# Antibody Fv design against a Noviherbaspirillum DUF2158 domain-containing protein

Target sequence (residues written without a prefix): MASVITHHSVRIVTLEPGDTVATQGLPGDIILEDIGRGWITHFIDEDGTVESYEDPFDTYNKALGSAKAAAEYQASGE

Starting Fv (heavy chain H: and light chain L:, each numbered sequentially): VH: EVQLVESGGGLVQPGGSLRLSCAASGYTYNILFMHWVRQAPGKGLEWVARVFWPPPGFSYNQKFKGRFTLSVDNSKNTAYLQMNSLRAEDTAVYYCARASLRWWGQGTLVTVSS VL: DIQMTQSPSSLSASVGDRVTITCRSSQSNSYYYYNNSLHWYQQKPGKAPKLLIYTTSNLASGVPSRFSGSGSGTDFTLTISSLQPEDFATYFCSQKYSNKSTFGQGTKVEIK

Structure prediction before any mutation:
Amino acid sequence: MASVITHHSVRIVTLEPGDTVATQGLPGDIILEDIGRGWITHFIDEDGTVESYEDPFDTYNKALGSAKAAAEYQASGE
Amino acid sequence: EVQLVESGGGLVQPGGSLRLSCAASGYTYNILFMHWVRQAPGKGLEWVARVFWPPPGFSYNQKFKGRFTLSVDNSKNTAYLQMNSLRAEDTAVYYCARASLRWWGQGTLVTVSS
Amino acid sequence: DIQMTQSPSSLSASVGDRVTITCRSSQSNSYYYYNNSLHWYQQKPGKAPKLLIYTTSNLASGVPSRFSGSGSGTDFTLTISSLQPEDFATYFCSQKYSNKSTFGQGTKVEIK
Repeated sequence: MASVITHHSVRIVTLEPGDTVATQGLPGDIILEDIGRGWITHFIDEDGTVESYEDPFDTYNKALGSAKAAAEYQASGE
Repeated sequence: EVQLVESGGGLVQPGGSLRLSCAASGYTYNILFMHWVRQAPGKGLEWVARVFWPPPGFSYNQKFKGRFTLSVDNSKNTAYLQMNSLRAEDTAVYYCARASLRWWGQGTLVTVSS
Repeated sequence: DIQMTQSPSSLSASVGDRVTITCRSSQSNSYYYYNNSLHWYQQKPGKAPKLLIYTTSNLASGVPSRFSGSGSGTDFTLTISSLQPEDFATYFCSQKYSNKSTFGQGTKVEIK
């Protein structure tokens, strides 16, 4: 099942098999996805457009850590 | 409304160097991705590079390998493009952009000419 | 390196015509996220490009419904169902692959 945590008021969504960014993402979300050879991150901007960091992290925890750092960085700009 | 403002363009001799700046303003949050795209006069768009942070990650068009270097100053919401060993074919308007290339600045002209 | 080839390079058309522009990638984008990274832009003289379509078929905010996008794999299409005078512009496709972006060479649309 897709899971959602909130970190510094940013939703971080972990996709399950069958989920997509389009079906699970909301503006402002950070999305984590397992592509088989690692985890990639997707960032949904305020207008729904998606920017992705496509070099896979080799573990979920590294991808989650990067997403949390990004959420903290976004929050620090207010 | 987000505003992106490029600066640092100008006339430079072949073999010279120039540093472009892209400053972001108009808040809803910090910028995580910044792209540089250039357009030679009368020509199409050419993607140059992208920076992501944190952690810092840089992607470059291999065409510019070793000549162009990105950097960022988070305290100023500013990205920089350092261009070295400039050639006449680098003459272009340089745009910065973010959010899957949705938001673009006005561009800054770089002219490389003897 | 991925190459993006647009067709045609230019065209002339009348107000009300249906216009179709194609974009072909030199590599099949078999990973489904790479299909979602295909975008279309409009650029008018003296202006920065404007996003029209993101992720193959989604209209960007404020873009008229006469614009549509479709395609998969290596072949993608931008369609303007009824050309308007304000649609005179150059159109570019772009695609991301391996953390890099590539633009097509552009298609200039002229209104008769």

All structures and binding effects described here were predicted by computation, and none was measured in a laboratory.

## Trial 1

Bottom line on L:Y31->R: predicted binding was essentially unaffected. The CDR-L1 tyrosine had only grazed R37, and the arginine found no stable partner, suggesting that this position contributed little. The starting design remained the template.

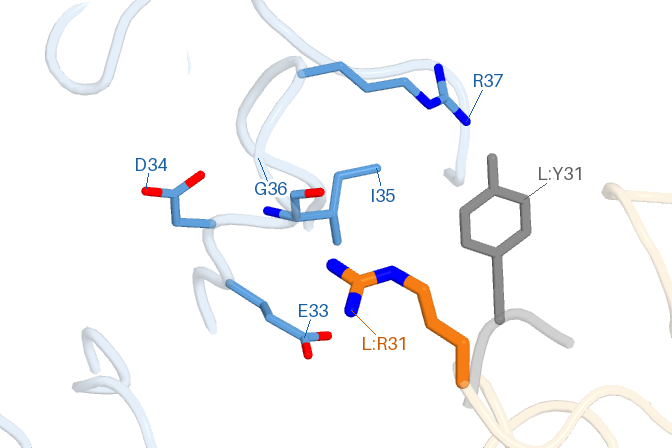
L:Y31->R beside target residues E33 to R37, with the old side chain gray, the new one orange and the target blue. These views use one predicted model apiece and draw its polar contacts as dashes; the text goes by what most predictions agree on, which may be fewer bonds.

## Trial 2

Under L:Y32->S and L:Y54->F, the predicted affinity moved upward. In CDR-L1, the tyrosine had made no lasting contact, while the smaller serine brushed T20, V21 and E33. At framework position L:54, phenylalanine still lay against T49 but no longer against G48. These modest changes did not explain the gain or show which substitution produced it. Both entered the template.

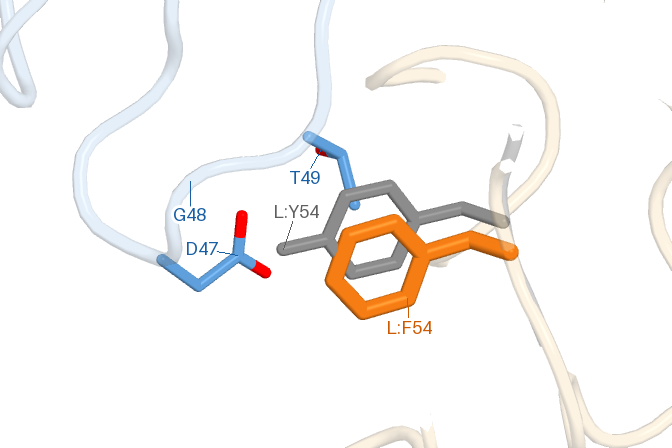
L:Y54->F beside D47, G48 and T49.

## Trial 3

The effect of H:L32->V and L:Y33->H on modelled binding was about neutral. The shorter valine in CDR-H1 kept contact with F43 and Q74 but lost A70 and Y73 on the target's helix. In CDR-L1, histidine exchanged the tyrosine's packing against I35 for a hydrogen bond to E33, and neighboring L:Y34 settled against H42. Gains and losses may have cancelled. Neither substitution was kept.

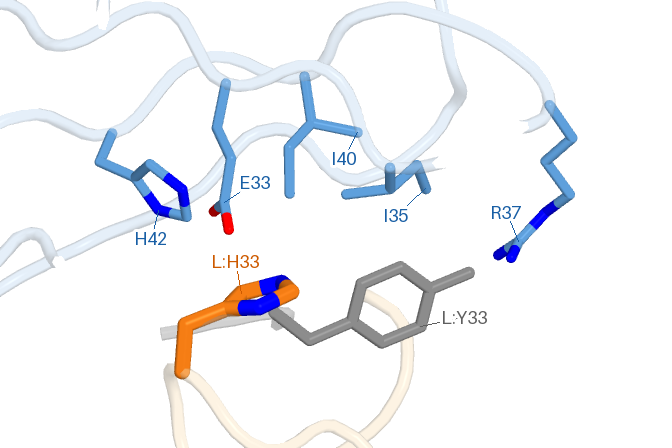
L:Y33->H with E33, I35, R37, I40 and H42.

## Trial 4

Bottom line on H:F33->Q: much poorer predicted binding. This CDR-H1 phenylalanine had rested against the strand residues F43, E51 and S52, whereas glutamine only skimmed the last two. E51 also lost its hydrogen bond from H:H35 and its salt bridge with H:R50, and a new salt bridge between L:K96 and E54 did not compensate. The ring probably both covered F43 and held the polar network around E51 in place. The template kept H:F33.

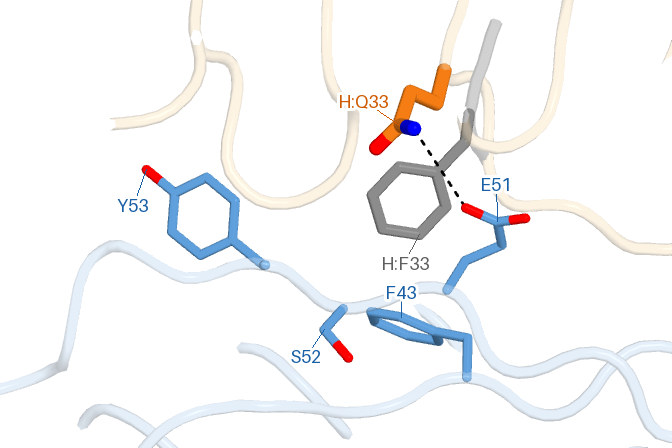
H:F33->Q facing F43, E51, S52 and Y53.

## Trial 5

Under H:N30->R and L:N35->K, the computed affinity hardly moved. The CDR-H1 asparagine had hydrogen-bonded to S76 and the backbone of Y73. Arginine gave up those bonds, lay along Y73 and G77, and made a backbone-to-backbone hydrogen bond with Q74, apparently an even trade. Position L:35 in CDR-L1 had no steady contact before or after. The template was unchanged.

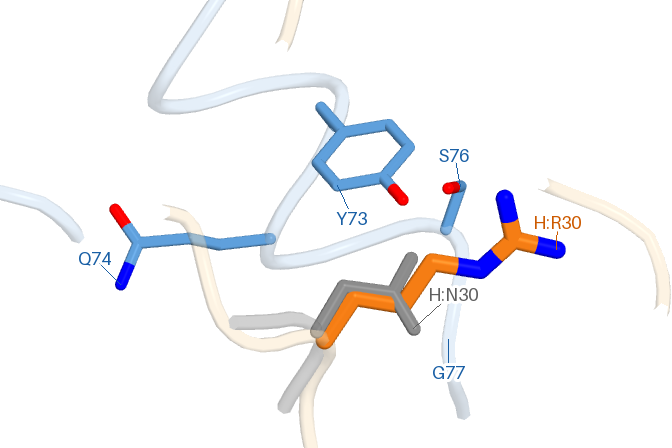
H:N30->R beside Y73, Q74, S76 and G77.

## Trial 6

The effect of H:Y29->E and L:N99->P on predicted binding was roughly neutral. In CDR-H1, glutamate lost the tyrosine's hydrogen bond to D45 and brought a like charge close to E46. In CDR-L3, proline, which has no backbone NH, still touched E54 but lost the asparagine's hydrogen bonds to it. New bonds to E54 from H:R50 and L:S98 may have offset these costs. The pair was not carried forward.

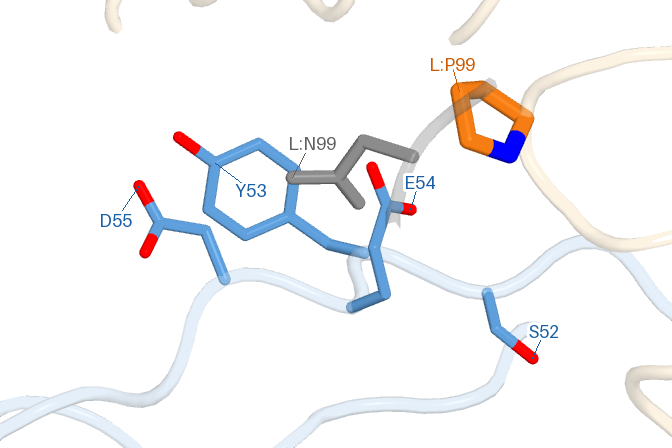
L:N99->P alongside S52, Y53, E54 and D55.

## Trial 7

Bottom line on H:N30->R and H:A99->N: improved predicted binding. The arginine repeated its contacts from trial 5, this time also preserving the hydrogen bond to S76. In CDR-H3, alanine had simply touched D45, while asparagine added a hydrogen bond, as suits an amide facing a carboxylate. The neutral result of trial 5 hinted that H:N99 mattered more, although neither substitution was tested alone. Both joined the template.

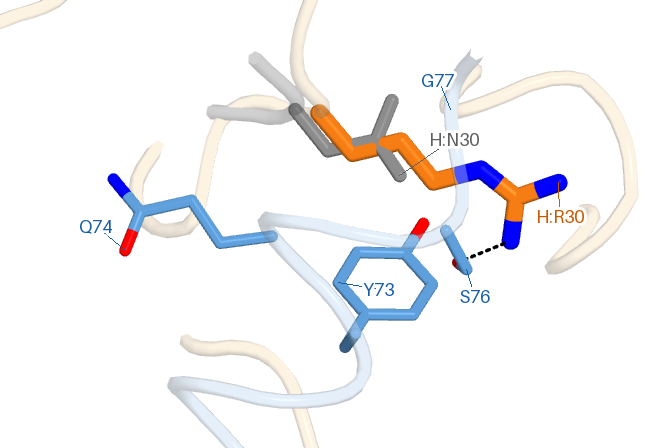
H:N30->R with Y73, Q74, S76 and G77.

## Trial 8

Under H:R102->F and L:N99->Q, the expected affinity moved downward. Phenylalanine in CDR-H3 stayed against D47 but could not reproduce the arginine's salt bridge. Glutamine in CDR-L3 remained hydrogen-bonded to E54 and lost the bond to D55. Since even proline at L:99 had been tolerated in trial 6, the missing charge pair was the likelier cause. The template stood.

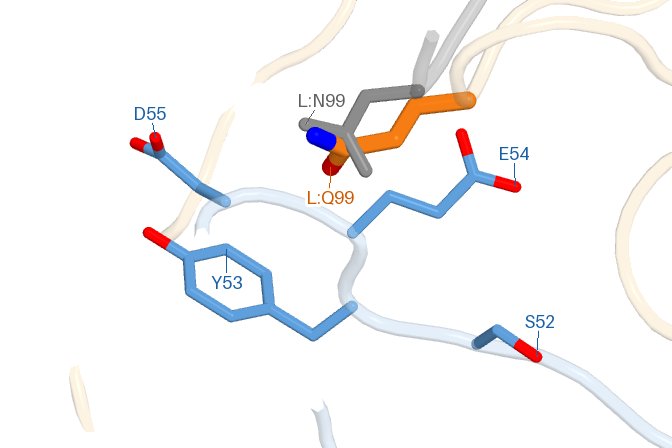
L:N99->Q next to S52, Y53, E54 and D55.

## Trial 9

The effect of H:L32->P and L:F54->Y on modelled binding was favorable. Proline kept F43 and Y73 while releasing A70 and Q74, and its CDR-H1 neighbors gained contacts: H:Y29 with E46, H:I31 with F43 and H:F33 with Y53. The restored tyrosine at L:54 lay against D47 and T49. Proline's restricted backbone may have seated the loop better, though its share of the gain was not isolated. This design became the template.

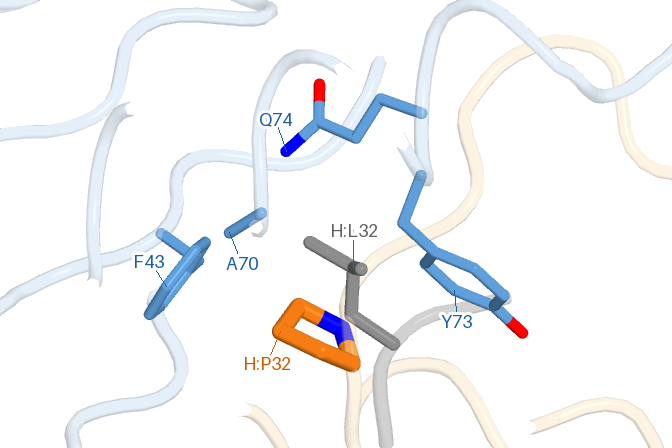
H:L32->P among F43, A70, Y73 and Q74.

## Trial 10

Bottom line on H:Y29->H and L:Y34->G: poorer computed binding. H:Y29 had leaned on G28 and E46, and L:Y34 in CDR-L1 had touched and hydrogen-bonded to E54. Neither smaller replacement held on to the target, and H:I31 slipped off F43. The loss of either tyrosine could have accounted for the decline, and both stayed in the template.

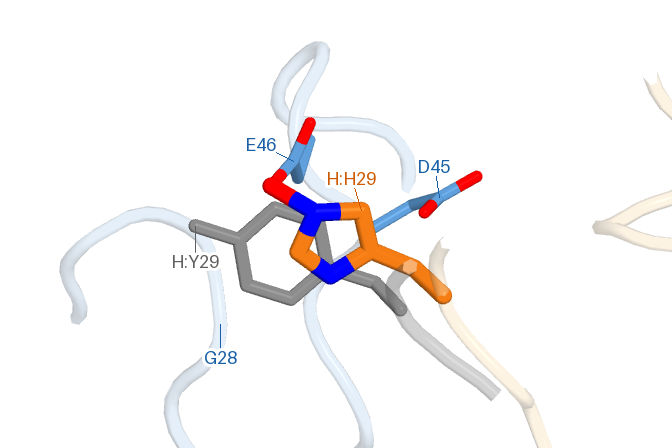
H:Y29->H near G28, D45 and E46.

## Trial 11

Under H:I31->S, the predicted affinity stayed about level. Isoleucine in CDR-H1 had sat against F43 and E51, whereas serine only grazed E51 and Y73. Nearby, H:T28 gained a hydrogen bond to E46. Either that bond compensated or the isoleucine's packing was dispensable, unlike that of H:F33. The template retained H:I31.

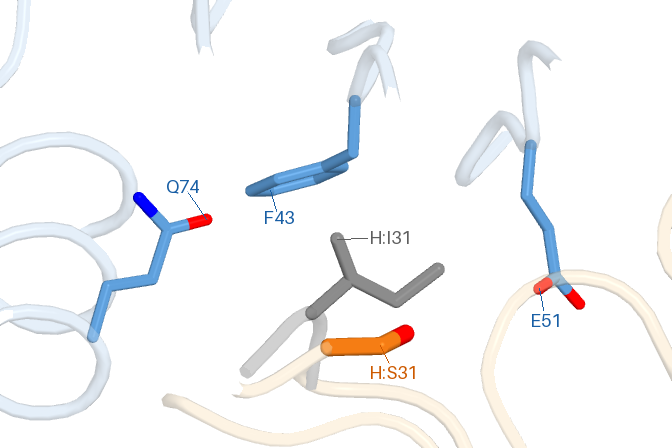
H:I31->S with F43, E51 and Q74.

## Trial 12

The effect of H:G26->K and H:P54->Y on predicted binding was detrimental. Position H:26 in CDR-H1 remained away from the target. In CDR-H2, tyrosine kept the proline's contacts with A69 and A70 and reached Y73, but the backbone hydrogen bond to S66 disappeared. H:F33 also lost S52 and Y53. The bulky ring may have displaced the binder from the strand, though replacing glycine could also have strained CDR-H1. Neither was adopted.

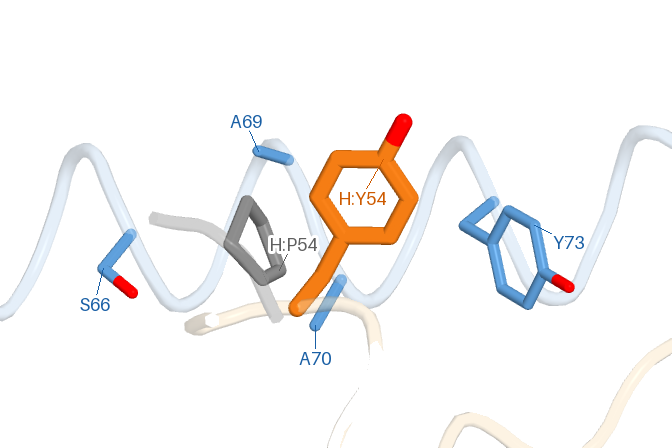
H:P54->Y against S66, A69, A70 and Y73.

## Trial 13

Bottom line on H:Y29->W and H:R98->S: far poorer modelled binding. Tryptophan left the tyrosine's place against G28 and E46 and made only glancing contact with Q74 and G77. Serine in CDR-H3 lost the arginine's hydrogen bond to Y73 and removed a positive charge from a binder facing an acidic surface. L:N99 also let go of D55. The substitutions' contributions could not be separated, and the template was unchanged.

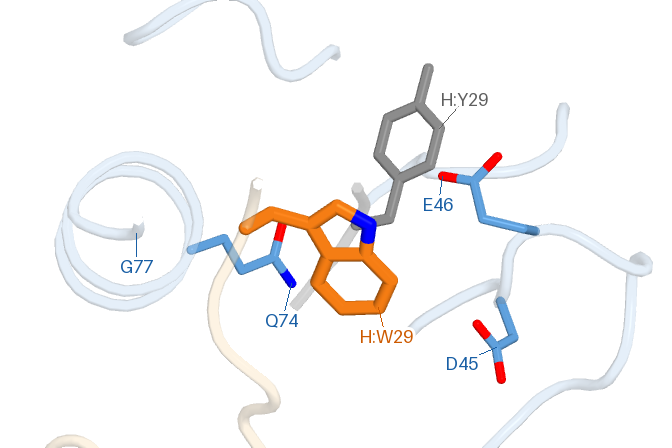
H:Y29->W with D45, E46, Q74 and G77, the old binder laid onto the new pose.

## Trial 14

Under L:Y54->S, the predicted affinity rose. The framework tyrosine had pressed against D47 and T49, while serine scarcely reached T49. Elsewhere, L:Y34 gained packing against E51 and a hydrogen bond to the backbone of S52. Removing bulk at the edge plausibly let CDR-L1 settle onto the strand. The serine entered the template.

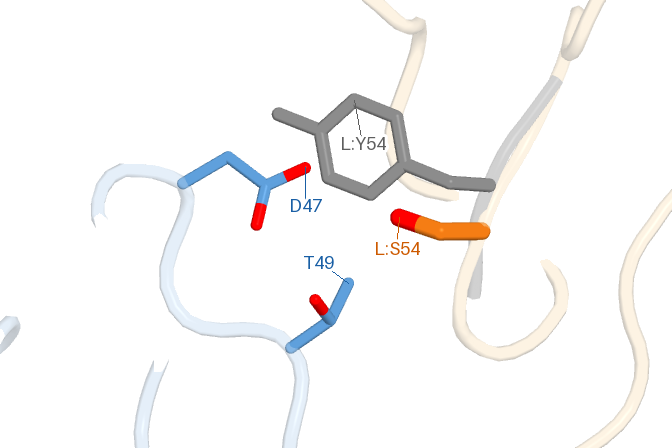
L:Y54->S beside D47 and T49.

## Trial 15

The effect of H:Y29->R and L:S54->Y on computed binding was unfavorable. Arginine lost E46 but hydrogen-bonded to Q74 and the backbone of G28. The returning tyrosine touched T49 and bonded to the backbone of D47, while L:Y34 lost its new contacts with E51 and S52. This reversal of trial 14 could have explained the decline without any harm from the arginine. Neither substitution was kept.

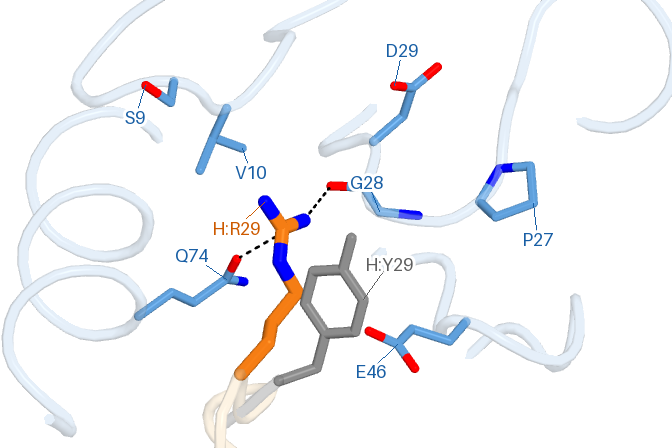
H:Y29->R among S9, V10, P27, G28, D29, E46 and Q74.

## Final design

The best design came from trial 14 and carried H:N30->R, H:L32->P, H:A99->N, L:Y32->S and L:Y54->S. It was predicted to bind far better than the starting Fv, with a confidently modelled interface.

Final sequence: VH: EVQLVESGGGLVQPGGSLRLSCAASGYTYRIPFMHWVRQAPGKGLEWVARVFWPPPGFSYNQKFKGRFTLSVDNSKNTAYLQMNSLRAEDTAVYYCARNSLRWWGQGTLVTVSS VL: DIQMTQSPSSLSASVGDRVTITCRSSQSNSYSYYNNSLHWYQQKPGKAPKLLISTTSNLASGVPSRFSGSGSGTDFTLTISSLQPEDFATYFCSQKYSNKSTFGQGTKVEIK

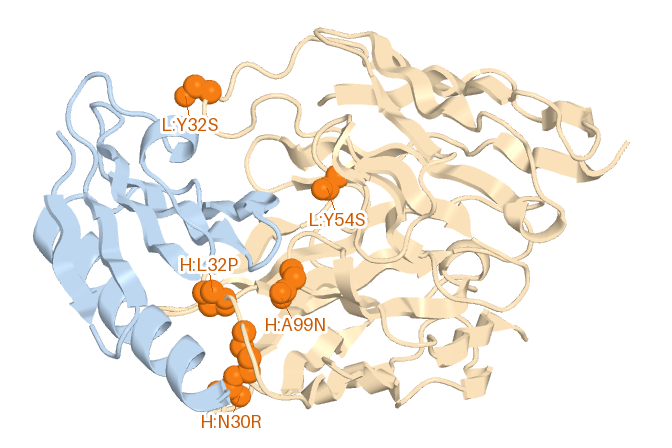
The final complex, with the target pale blue, the binder pale orange and side chains that differ from the start shown as orange spheres.

## What the predictions favored

The modelled interface centered on F43, the strand from V50 to Y53, and the helix face around Y73. The clearest preference was for the aromatic ring of H:F33 over F43 and E51, with H:H35 and H:R50 supplying polar partners for E51. H:F52 and L:Y34 added aromatic cover along the strand. Against the helix, the best design placed compact prolines at H:32 and H:54, with H:R30 and H:W53 lying on Y73.

The acidic residues appeared to favor hydrogen-bond donors and positive charges: H:N99 at D45, H:R102 at D45 and D47, and L:N99 at E54 and D55. H:R98 bonded to Y73. Most of this evidence came from paired substitutions and was correspondingly tentative. At L:54, serine was preferred over tyrosine even though it touched less of the target.

The predictions argued against glutamine at H:33 and, less directly, against removing the CDR-H3 arginines, enlarging H:P54 or stripping the side chain from L:Y34. No design replacing H:Y29 improved on its template, and adding positive charge at L:31, L:35 or H:26, where it found no partner, brought no evident benefit.